# A nanobody against the sulfur carrier ThiS

A single phenylalanine supplied the only aromatic ring in the binding site on ThiS, a thiamine biosynthesis protein from Xanthomonadales. The rest of the site consisted largely of small and aliphatic residues, with arginines in the loops and a glycine-rich tail. No binding measurements enter this account, and every structure and outcome is a prediction.

Target sequence: MKIEVSLFGAFRDFEPDALVALEIPAASRVSDLRRALSAHGSAHWVGFKQGLMERSAFASATCILRDHEPLPEGERIVVLPPVGGG

Starting nanobody (VHH) sequence: QVQLQESGGGLVQAGGSLRLSCAASGRTSSIALMGWYRQAPGKERELVATIDRGGSSIYADSVRGRFTIARDNAKNTVYLQMNSLNPEDTAVYYCNALDISYALPEPEEYWGQGTQVTVSS

Predicted complex (target, then binder):
């Protein structure tokens, strides 16, 4: 499945349009997205630390997403770090 | 466009309580998250708490058990009840709102002007 994640706070400046597109297995959970986005950050983002991803939350247009929950279909997903980029 | 107006900040003795409010106006029907960040002098702006439309919430570890976030969807208002305040809670507190619906070409983040909270020892 293809997932687009909008980047907020400390994540914003890692991408020029504050957005990442990822390909992940069908029927994935939020924890799978966290892992895939963390792998992307480790490969591509200067200064990225995995601890930032571990402390960050995901949300959809309707709710905060918990790691054990399935990823919502057809909704925009955002990642929210504990530290705002200002 | 969404405008955010904070109120309820001020000076309080350590151990005291304050209640912050933030009212959203404008195009508010698709706001997914409302919450509070804070910034102390010389420090980065940090998440304090955020809450979705269903009442599910996230708290920073430093405030868990002392602060409570609540949201009134009918009034488009978020509240932060701050109990057992200590001097380390001194900061400017900013209301934040996120609209991440596909009704917008891009997600939109909105900020209030901030309200000062000062906790004296």
């Amino acid at each position: 499945m293809k997932i687009e994640v909008s980047l907020f706070g400390a994540f914003r400046d890692f991408e020029p349009d504050a957005l990442v597109a990822l390909e992940i297995p069908a029927a994935s959970r939020v924890s799978d997205l966290r892992r895939a986005l963390s792998a992307h950050g480790s490969a591509h983002w200067v200064g990225f630390k995995q601890g930032l991803m571990e402390r960050s939350a995901f949300a959809s247009a309707t709710c905060i997403l918990r790691d054990h929950e399935p990823l919502p279909e057809g909704e925009r997903i955002v990642v929210l770090p504990p530290v705002g980029g200002g | 466009q969404v405008q955010l107006q904070e109120s309820g900040g001020g000076l309080v003795q350590a151990g005291g309580s304050l209640r912050l409010s933030c009212a959203a106006s404008g195009r508010t029907s698709s706001i997914a998250l409302m919450g509070w960040y804070r910034q102390a002098p010389g420090k980065e702006r940090e998440l304090v708490a955020t809450i979705d439309r269903g009442g599910s919430s996230i708290y920073a570890d430093s405030v868990r058990g002392r602060f409570t976030i609540a949201r009134d969807n009918a009034k488009n208002t978020v509240y932060l009840q701050m109990n057992s305040l200590n001097p380390e809670d001194t900061a400017v507190y900013y209301c934040n709102a996120l609209d991440i619906s596909y009704a917008l070409p891009e997600p939109e983040e909105y900020w209030g002007q901030g309200t000062q909270v000062t906790v004296s020892s």

Residues are numbered sequentially along each chain, without an antibody scheme. Each step made a pair of replacements in the incumbent, the best nanobody up to that point, and was compared with it. Target residues are marked as such, and all others belong to the nanobody.

## CDR1 and the CDR3 contacts around target Phe8

Step 1 combined Leu33→Arg in CDR1 with Glu109→Asp in CDR3. Leu33 had rested against target Ala59 and Ile64, and Glu109 against target Phe8. The variant was far inferior by the score and could not be placed on the target with confidence. Burying a charge among nonpolar side chains was a plausible cost, although the shorter acid may also have contributed.

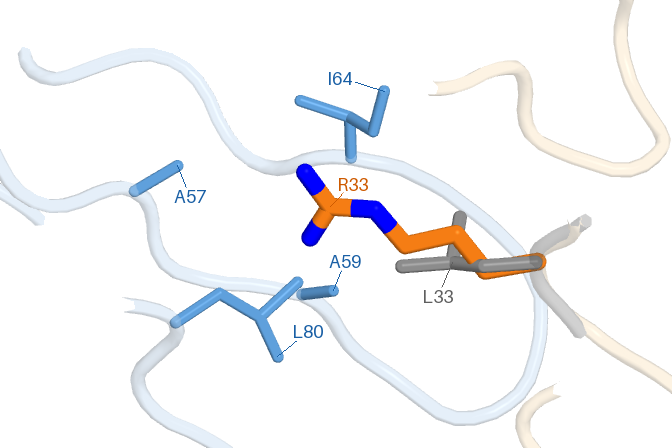
Leu33→Arg laid onto the earlier pose, with the old side chain gray, the new one orange, and target Ala57, Ala59, Ile64 and Leu80 blue. Here and below, any dashes link polar atoms that lie close in one sampled model; the text follows the consensus of the predictions, so the two can differ.

Step 2 put aromatic rings into CDR3 through Glu106→Trp and Pro107→Tyr. Glu106 had only grazed target Arg76, while Pro107 lay against target Phe8 and Arg76. By the score this pair was greatly inferior. No reliable pose emerged, perhaps because the rings needed too much room or the loop depended on proline's restricted backbone.

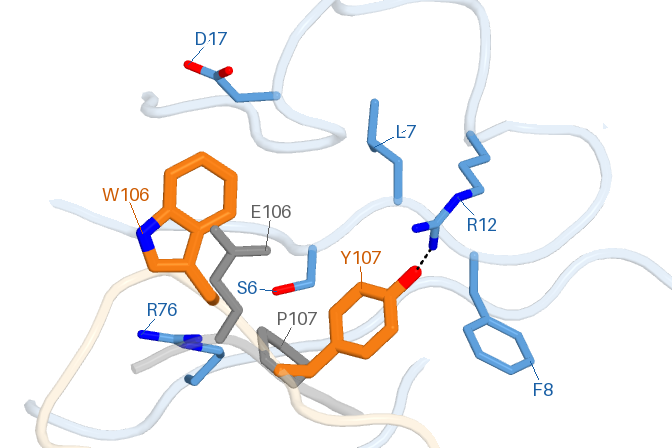
Glu106→Trp and Pro107→Tyr near target Ser6, Phe8, Arg12 and Arg76.

In step 3, Tyr102→Phe accompanied Pro107→Ile. The tyrosine had leaned on target Glu75 and Arg76, and the proline on target Phe8 and Arg76. The result was much inferior to the incumbent. Both new residues kept those partners, and Ile107 also reached target Val78, so the contacts did not explain the loss. A more flexible loop was one possibility.

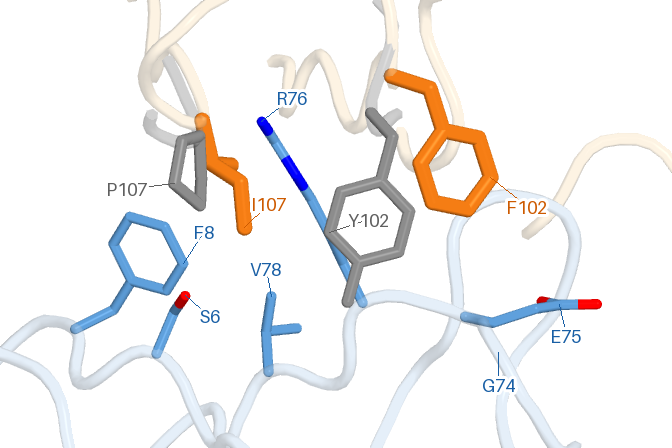
Tyr102→Phe and Pro107→Ile with target Phe8, Glu75, Arg76 and Val78.

## CDR2 and CDR3 around target Ile64 and Leu80

Step 4 made Arg53→Lys and Ile58→Phe in CDR2, where Arg53 had brushed target Thr62 and Ile58 had sat against target Ile64. The score placed the variant far below the incumbent. Lys53 remained peripheral, while Phe58 met target Ala57 in place of Ile64, suggesting that the ring did not fit where the aliphatic side chain had.

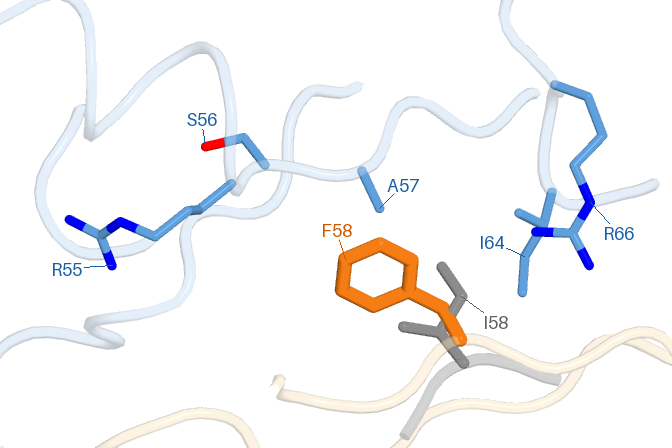
Ile58→Phe among target Ala57, Ile64 and Arg66.

Step 5 paired Asp52→Glu with Ile100→Leu. Asp52 had touched target Cys63 and Ile64 and hydrogen-bonded to the latter's backbone, while Ile100 had nestled among target Ala59, Ser60, Ala61 and Val78. This design was inferior by a wide margin, with no dependable pose. An extra methylene could have displaced the hydrogen bond, or the shifted branch could have spoiled a close fit.

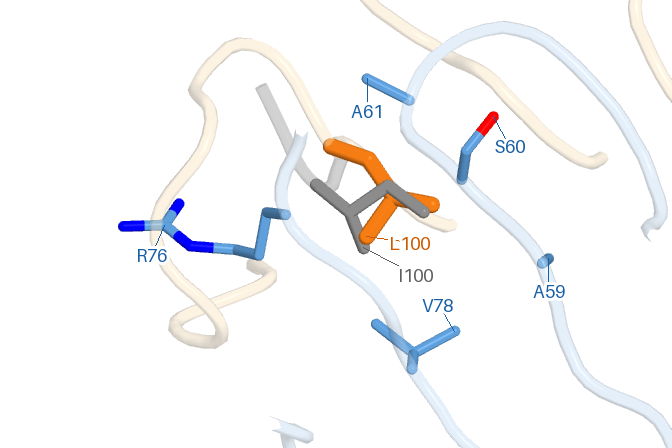
Ile100→Leu laid onto the earlier pose, beside target Ala59, Ser60, Ala61 and Val78.

Ser57→Thr and Ile58→Leu made up step 6. The backbone of Ser57 had hydrogen-bonded to target Arg66, and Ile58 had contacted target Ile64. The pair proved far inferior by the score. Thr57 kept the bond and Tyr102 gained one to the backbone of target Arg76, but Leu58 only skimmed the surface. Looser packing in CDR2 may have outweighed the added bond.

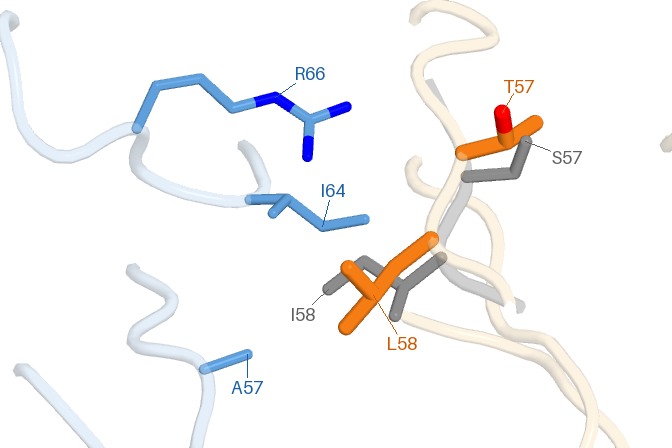
Ser57→Thr and Ile58→Leu facing target Ala57, Ile64 and Arg66.

Step 7 joined Ile58→Leu to Leu98→Ile in CDR3. The old residues had lain against target Ile64 and against target Phe8 and Leu80, respectively. The variant was superior by the score and became the incumbent. Both positions kept their partners, while Ile100 gained target Arg76 and Pro107 gained target Ser6 and Val78, as though CDR3 had settled closer. Leu58 was therefore tolerable, and its fate in step 6 probably depended on the accompanying residues.

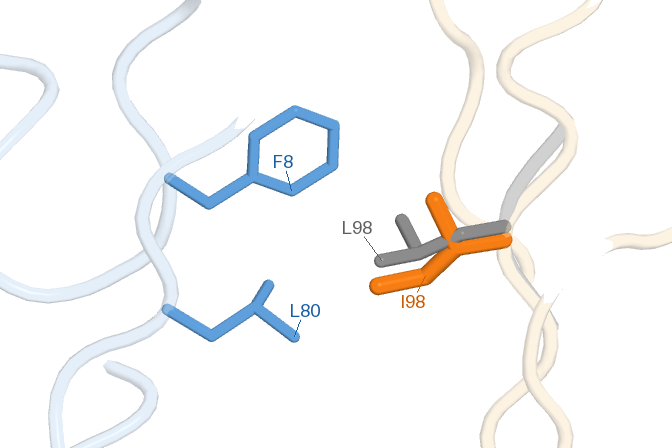
Leu98→Ile beside target Phe8 and Leu80.

## The loops facing target Arg76 and Arg66

Step 8 introduced Ser101→Asn and Tyr102→Pro. Ser101 had bonded through its backbone to target Arg76. In the incumbent, Tyr102 had covered target Glu75 and Arg76 and hydrogen-bonded to the backbone of target Gly74 and Arg76. By the score the new design was superior, and both replacements were carried forward. Asn101 retained the backbone bond, but Pro102 made only glancing contact with target Ala61 and Arg76. The contacts did not account for the gain, though proline may have stiffened the loop in a useful shape.

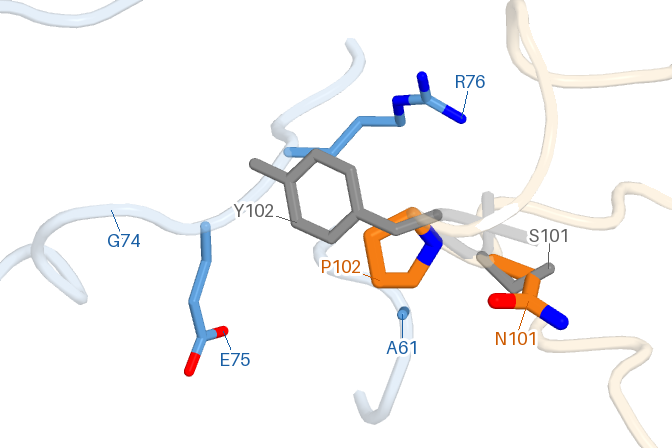
Ser101→Asn and Tyr102→Pro with target Ala61, Gly74, Glu75 and Arg76.

Step 9 tested Ser56→Ala with Pro102→Gly. Ser56 had hydrogen-bonded to target Arg66, whereas Pro102 had scarcely met the target. The outcome was far inferior, and the pose was uncertain. Glycine could have loosened CDR3, but that effect could not be separated from the loss of the serine hydroxyl.

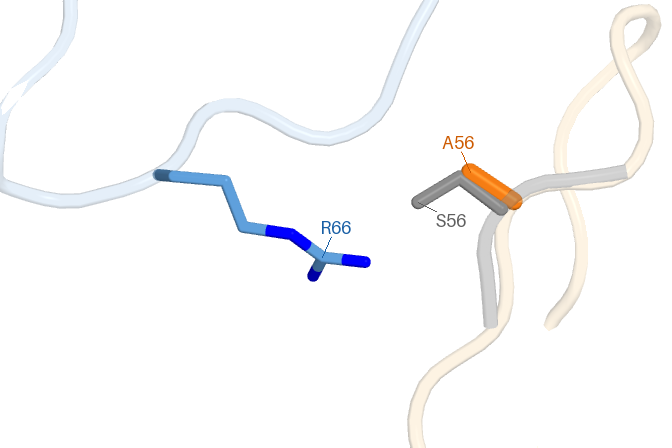
Ser56→Ala next to target Arg66.

Step 10 brought Leu33→Ser and Pro107→Phe. Leu33 had contacted target Ala59 and Ile64, and Pro107 had fitted among target Ser6, Phe8, Arg76 and Val78. The variant was heavily inferior by the score and yielded no trustworthy complex. Serine offered little nonpolar surface, and phenylalanine was probably a poor substitute for the compact proline ring.

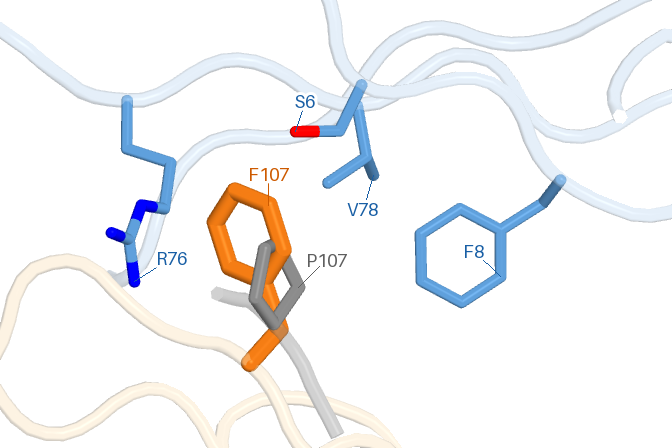
Pro107→Phe laid onto the earlier pose, among target Ser6, Phe8, Arg76 and Val78.

In step 11 the replacements were Ile98→Leu and Leu104→Arg. Ile98 had touched target Phe8 and Leu80, and the Leu104 backbone had bonded to target Arg76. This pair came out much inferior. The same contacts persisted and offered no explanation, although a new positive charge near target Arg76 could have been unfavorable, as could the changed branching at position 98.

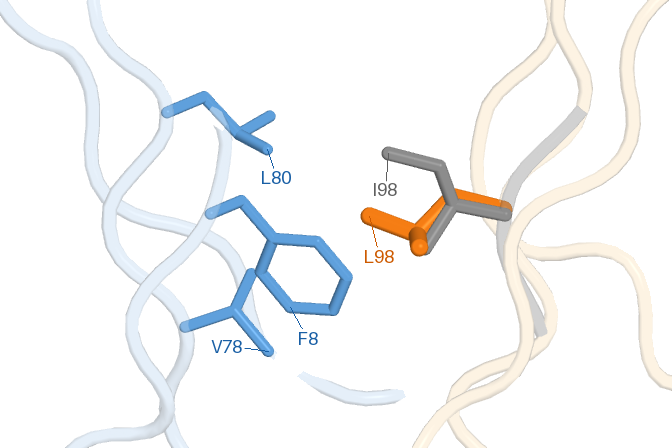
Ile98→Leu with target Phe8, Val78 and Leu80.

## CDR1 and its neighbors along target Ala59 to Ile64

Step 12 combined Leu33→Phe and Thr50→Ile. Leu33 had bridged target Ala59 and Ile64, with Thr50 just reaching the latter. The design was far inferior by the score, and its placement was unreliable. Both replacements added bulk near target Ile64, so crowding was a reasonable suspicion.

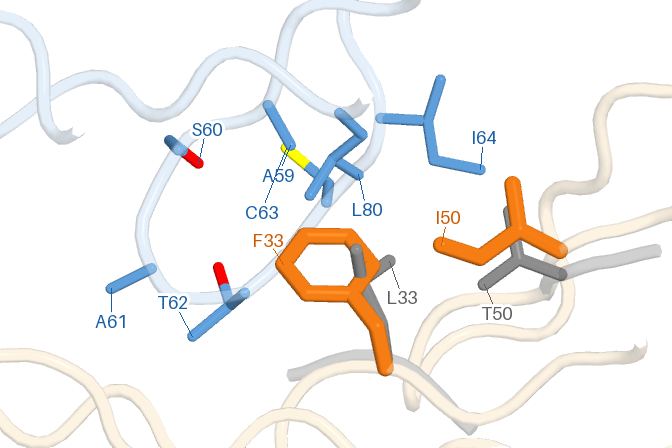
Leu33→Phe and Thr50→Ile beside target Ala59 through Ile64 and Leu80.

Step 13 made Leu33→Val, at the same contact with target Ala59 and Ile64, together with Pro105→Ala, where the backbone had bonded to target Arg76. A greatly inferior score followed. Ala105 preserved the bond, but Val33 hardly reached target Ala59, Ile64 and Leu80. Valine appeared too short, and removing the proline may also have relaxed CDR3.

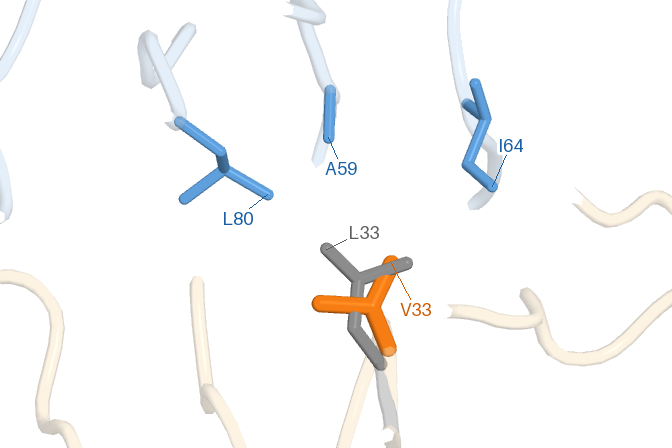
Leu33→Val with target Ala59, Ile64 and Leu80.

Arg53→Met and Leu58→Ile formed step 14. Arg53 had been at the fringe of target Thr62, and Leu58 against target Ile64. The variant was inferior by a large margin. Without a credible pose the cause stayed unclear, since either the lost charge or the return to isoleucine could have mattered.

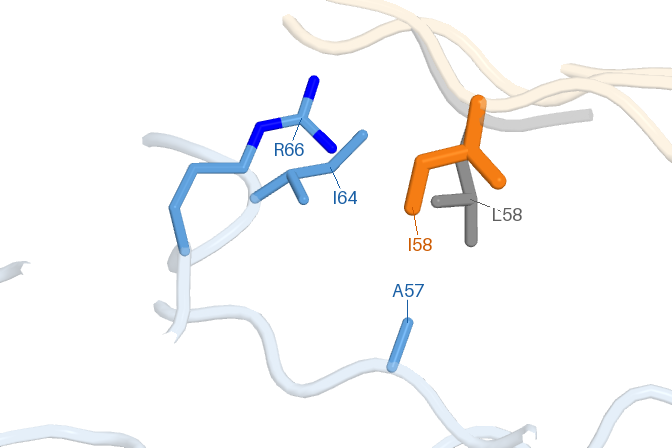
Leu58→Ile near target Ala57, Ile64 and Arg66.

Step 15 paired Ala32→Ser with Asn101→Ser. Ala32 had rested on target Ala61, and the Asn101 backbone had bonded to target Arg76. Superior by the score, this design took over as incumbent. Ser32 kept the contact with target Ala61 and added a hydrogen bond to its backbone, while Ser101 bonded as asparagine had. The new bond was a plausible source of the gain, but neither replacement was tested alone.

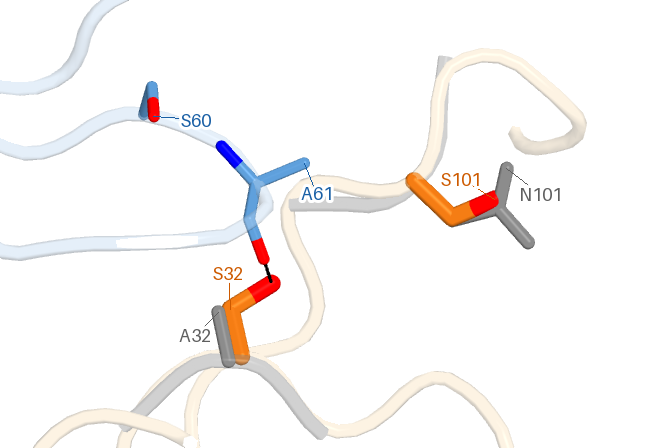
Ala32→Ser and Asn101→Ser with target Ser60 and Ala61.

## The aliphatic contacts with target Ile64 and Phe8

Step 16 made Arg53→Tyr and Leu58→Ile. Arg53 had lightly touched target Ala61 and Thr62, and Leu58 had adjoined target Ile64. The variant was inferior by the score. Tyr53 stayed marginal and Ile58 kept its partner, but framework Trp111 lost contact with target Gly86. That distant change hinted at a shift in how the nanobody sat against the tail.

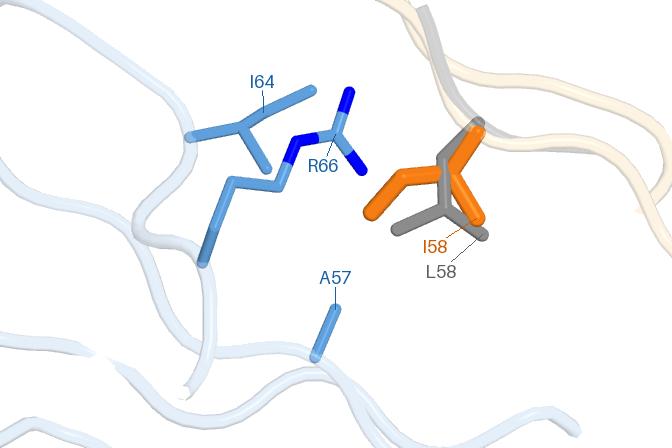
Leu58→Ile alongside target Ala57, Ile64 and Arg66.

Step 17 combined Ile98→Leu, at the contact with target Phe8 and Leu80, and Ser101→Asn, at the backbone bond to target Arg76. By the score it was inferior to the incumbent. Those interactions survived, but Pro107 lost target Val78, a contact gained in step 7. This was consistent with Ile98 helping to seat CDR3, without isolating its effect.

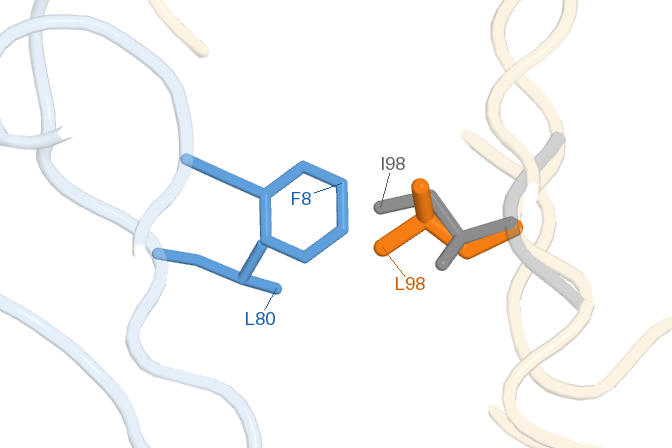
Ile98→Leu against target Phe8 and Leu80.

## The whole interface

The best design came from step 15 and was far superior to the start by the score, with a confidently predicted interface. It carried Ala32→Ser, Ile58→Leu, Leu98→Ile and Tyr102→Pro, while position 101 had returned to serine.

Final nanobody sequence: QVQLQESGGGLVQAGGSLRLSCAASGRTSSISLMGWYRQAPGKERELVATIDRGGSSLYADSVRGRFTIARDNAKNTVYLQMNSLNPEDTAVYYCNAIDISPALPEPEEYWGQGTQVTVSS

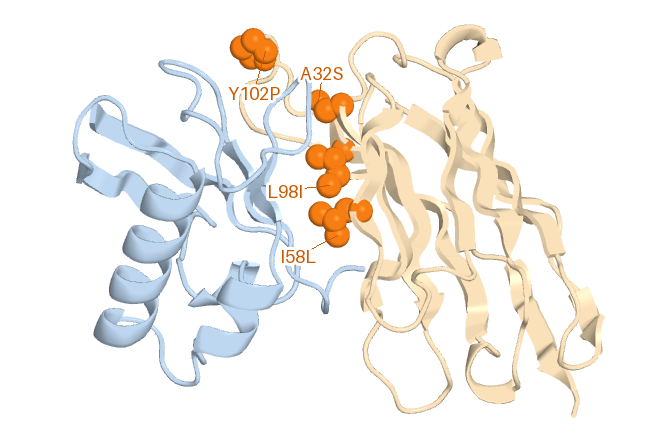
The final complex, with the target pale blue, the nanobody pale orange, and side chains that differ from the start as orange spheres.

The predictions favored closely fitted aliphatic side chains on this target's nonpolar face. Leu33 and Leu58 met target Ile64, Ile98 met target Phe8 and Leu80, and Ile100 spanned target Ala59 to Ala61, Arg76 and Val78. Pro107 supplied a compact ring against target Phe8 and Val78, whereas Pro102 may have served loop shape more than contact.

The favored hydrogen bonds relied on backbone atoms. The short polar side chains of Ser32 and Asp52 reached the main chain of target Ala61 and Ile64, and the CDR3 backbone at positions 101, 104 and 105 held target Arg76. In the framework, the backbones of Arg45 and Leu47 paired with target Gly84 and Pro82, while Trp111 covered the end of the tail.

Because replacements came in pairs, the warnings apply to single positions only tentatively. The predictions disfavored designs with a charged, smaller or aromatic residue at 33, an aromatic ring at 58, arginine at 104, glycine at 102, or no proline at 105 or 107. Even the conservative pairing of Glu52 with Leu100 fared badly. Overall they favored matching side-chain length and branching to the surface, and keeping the CDR3 prolines, over adding bulk.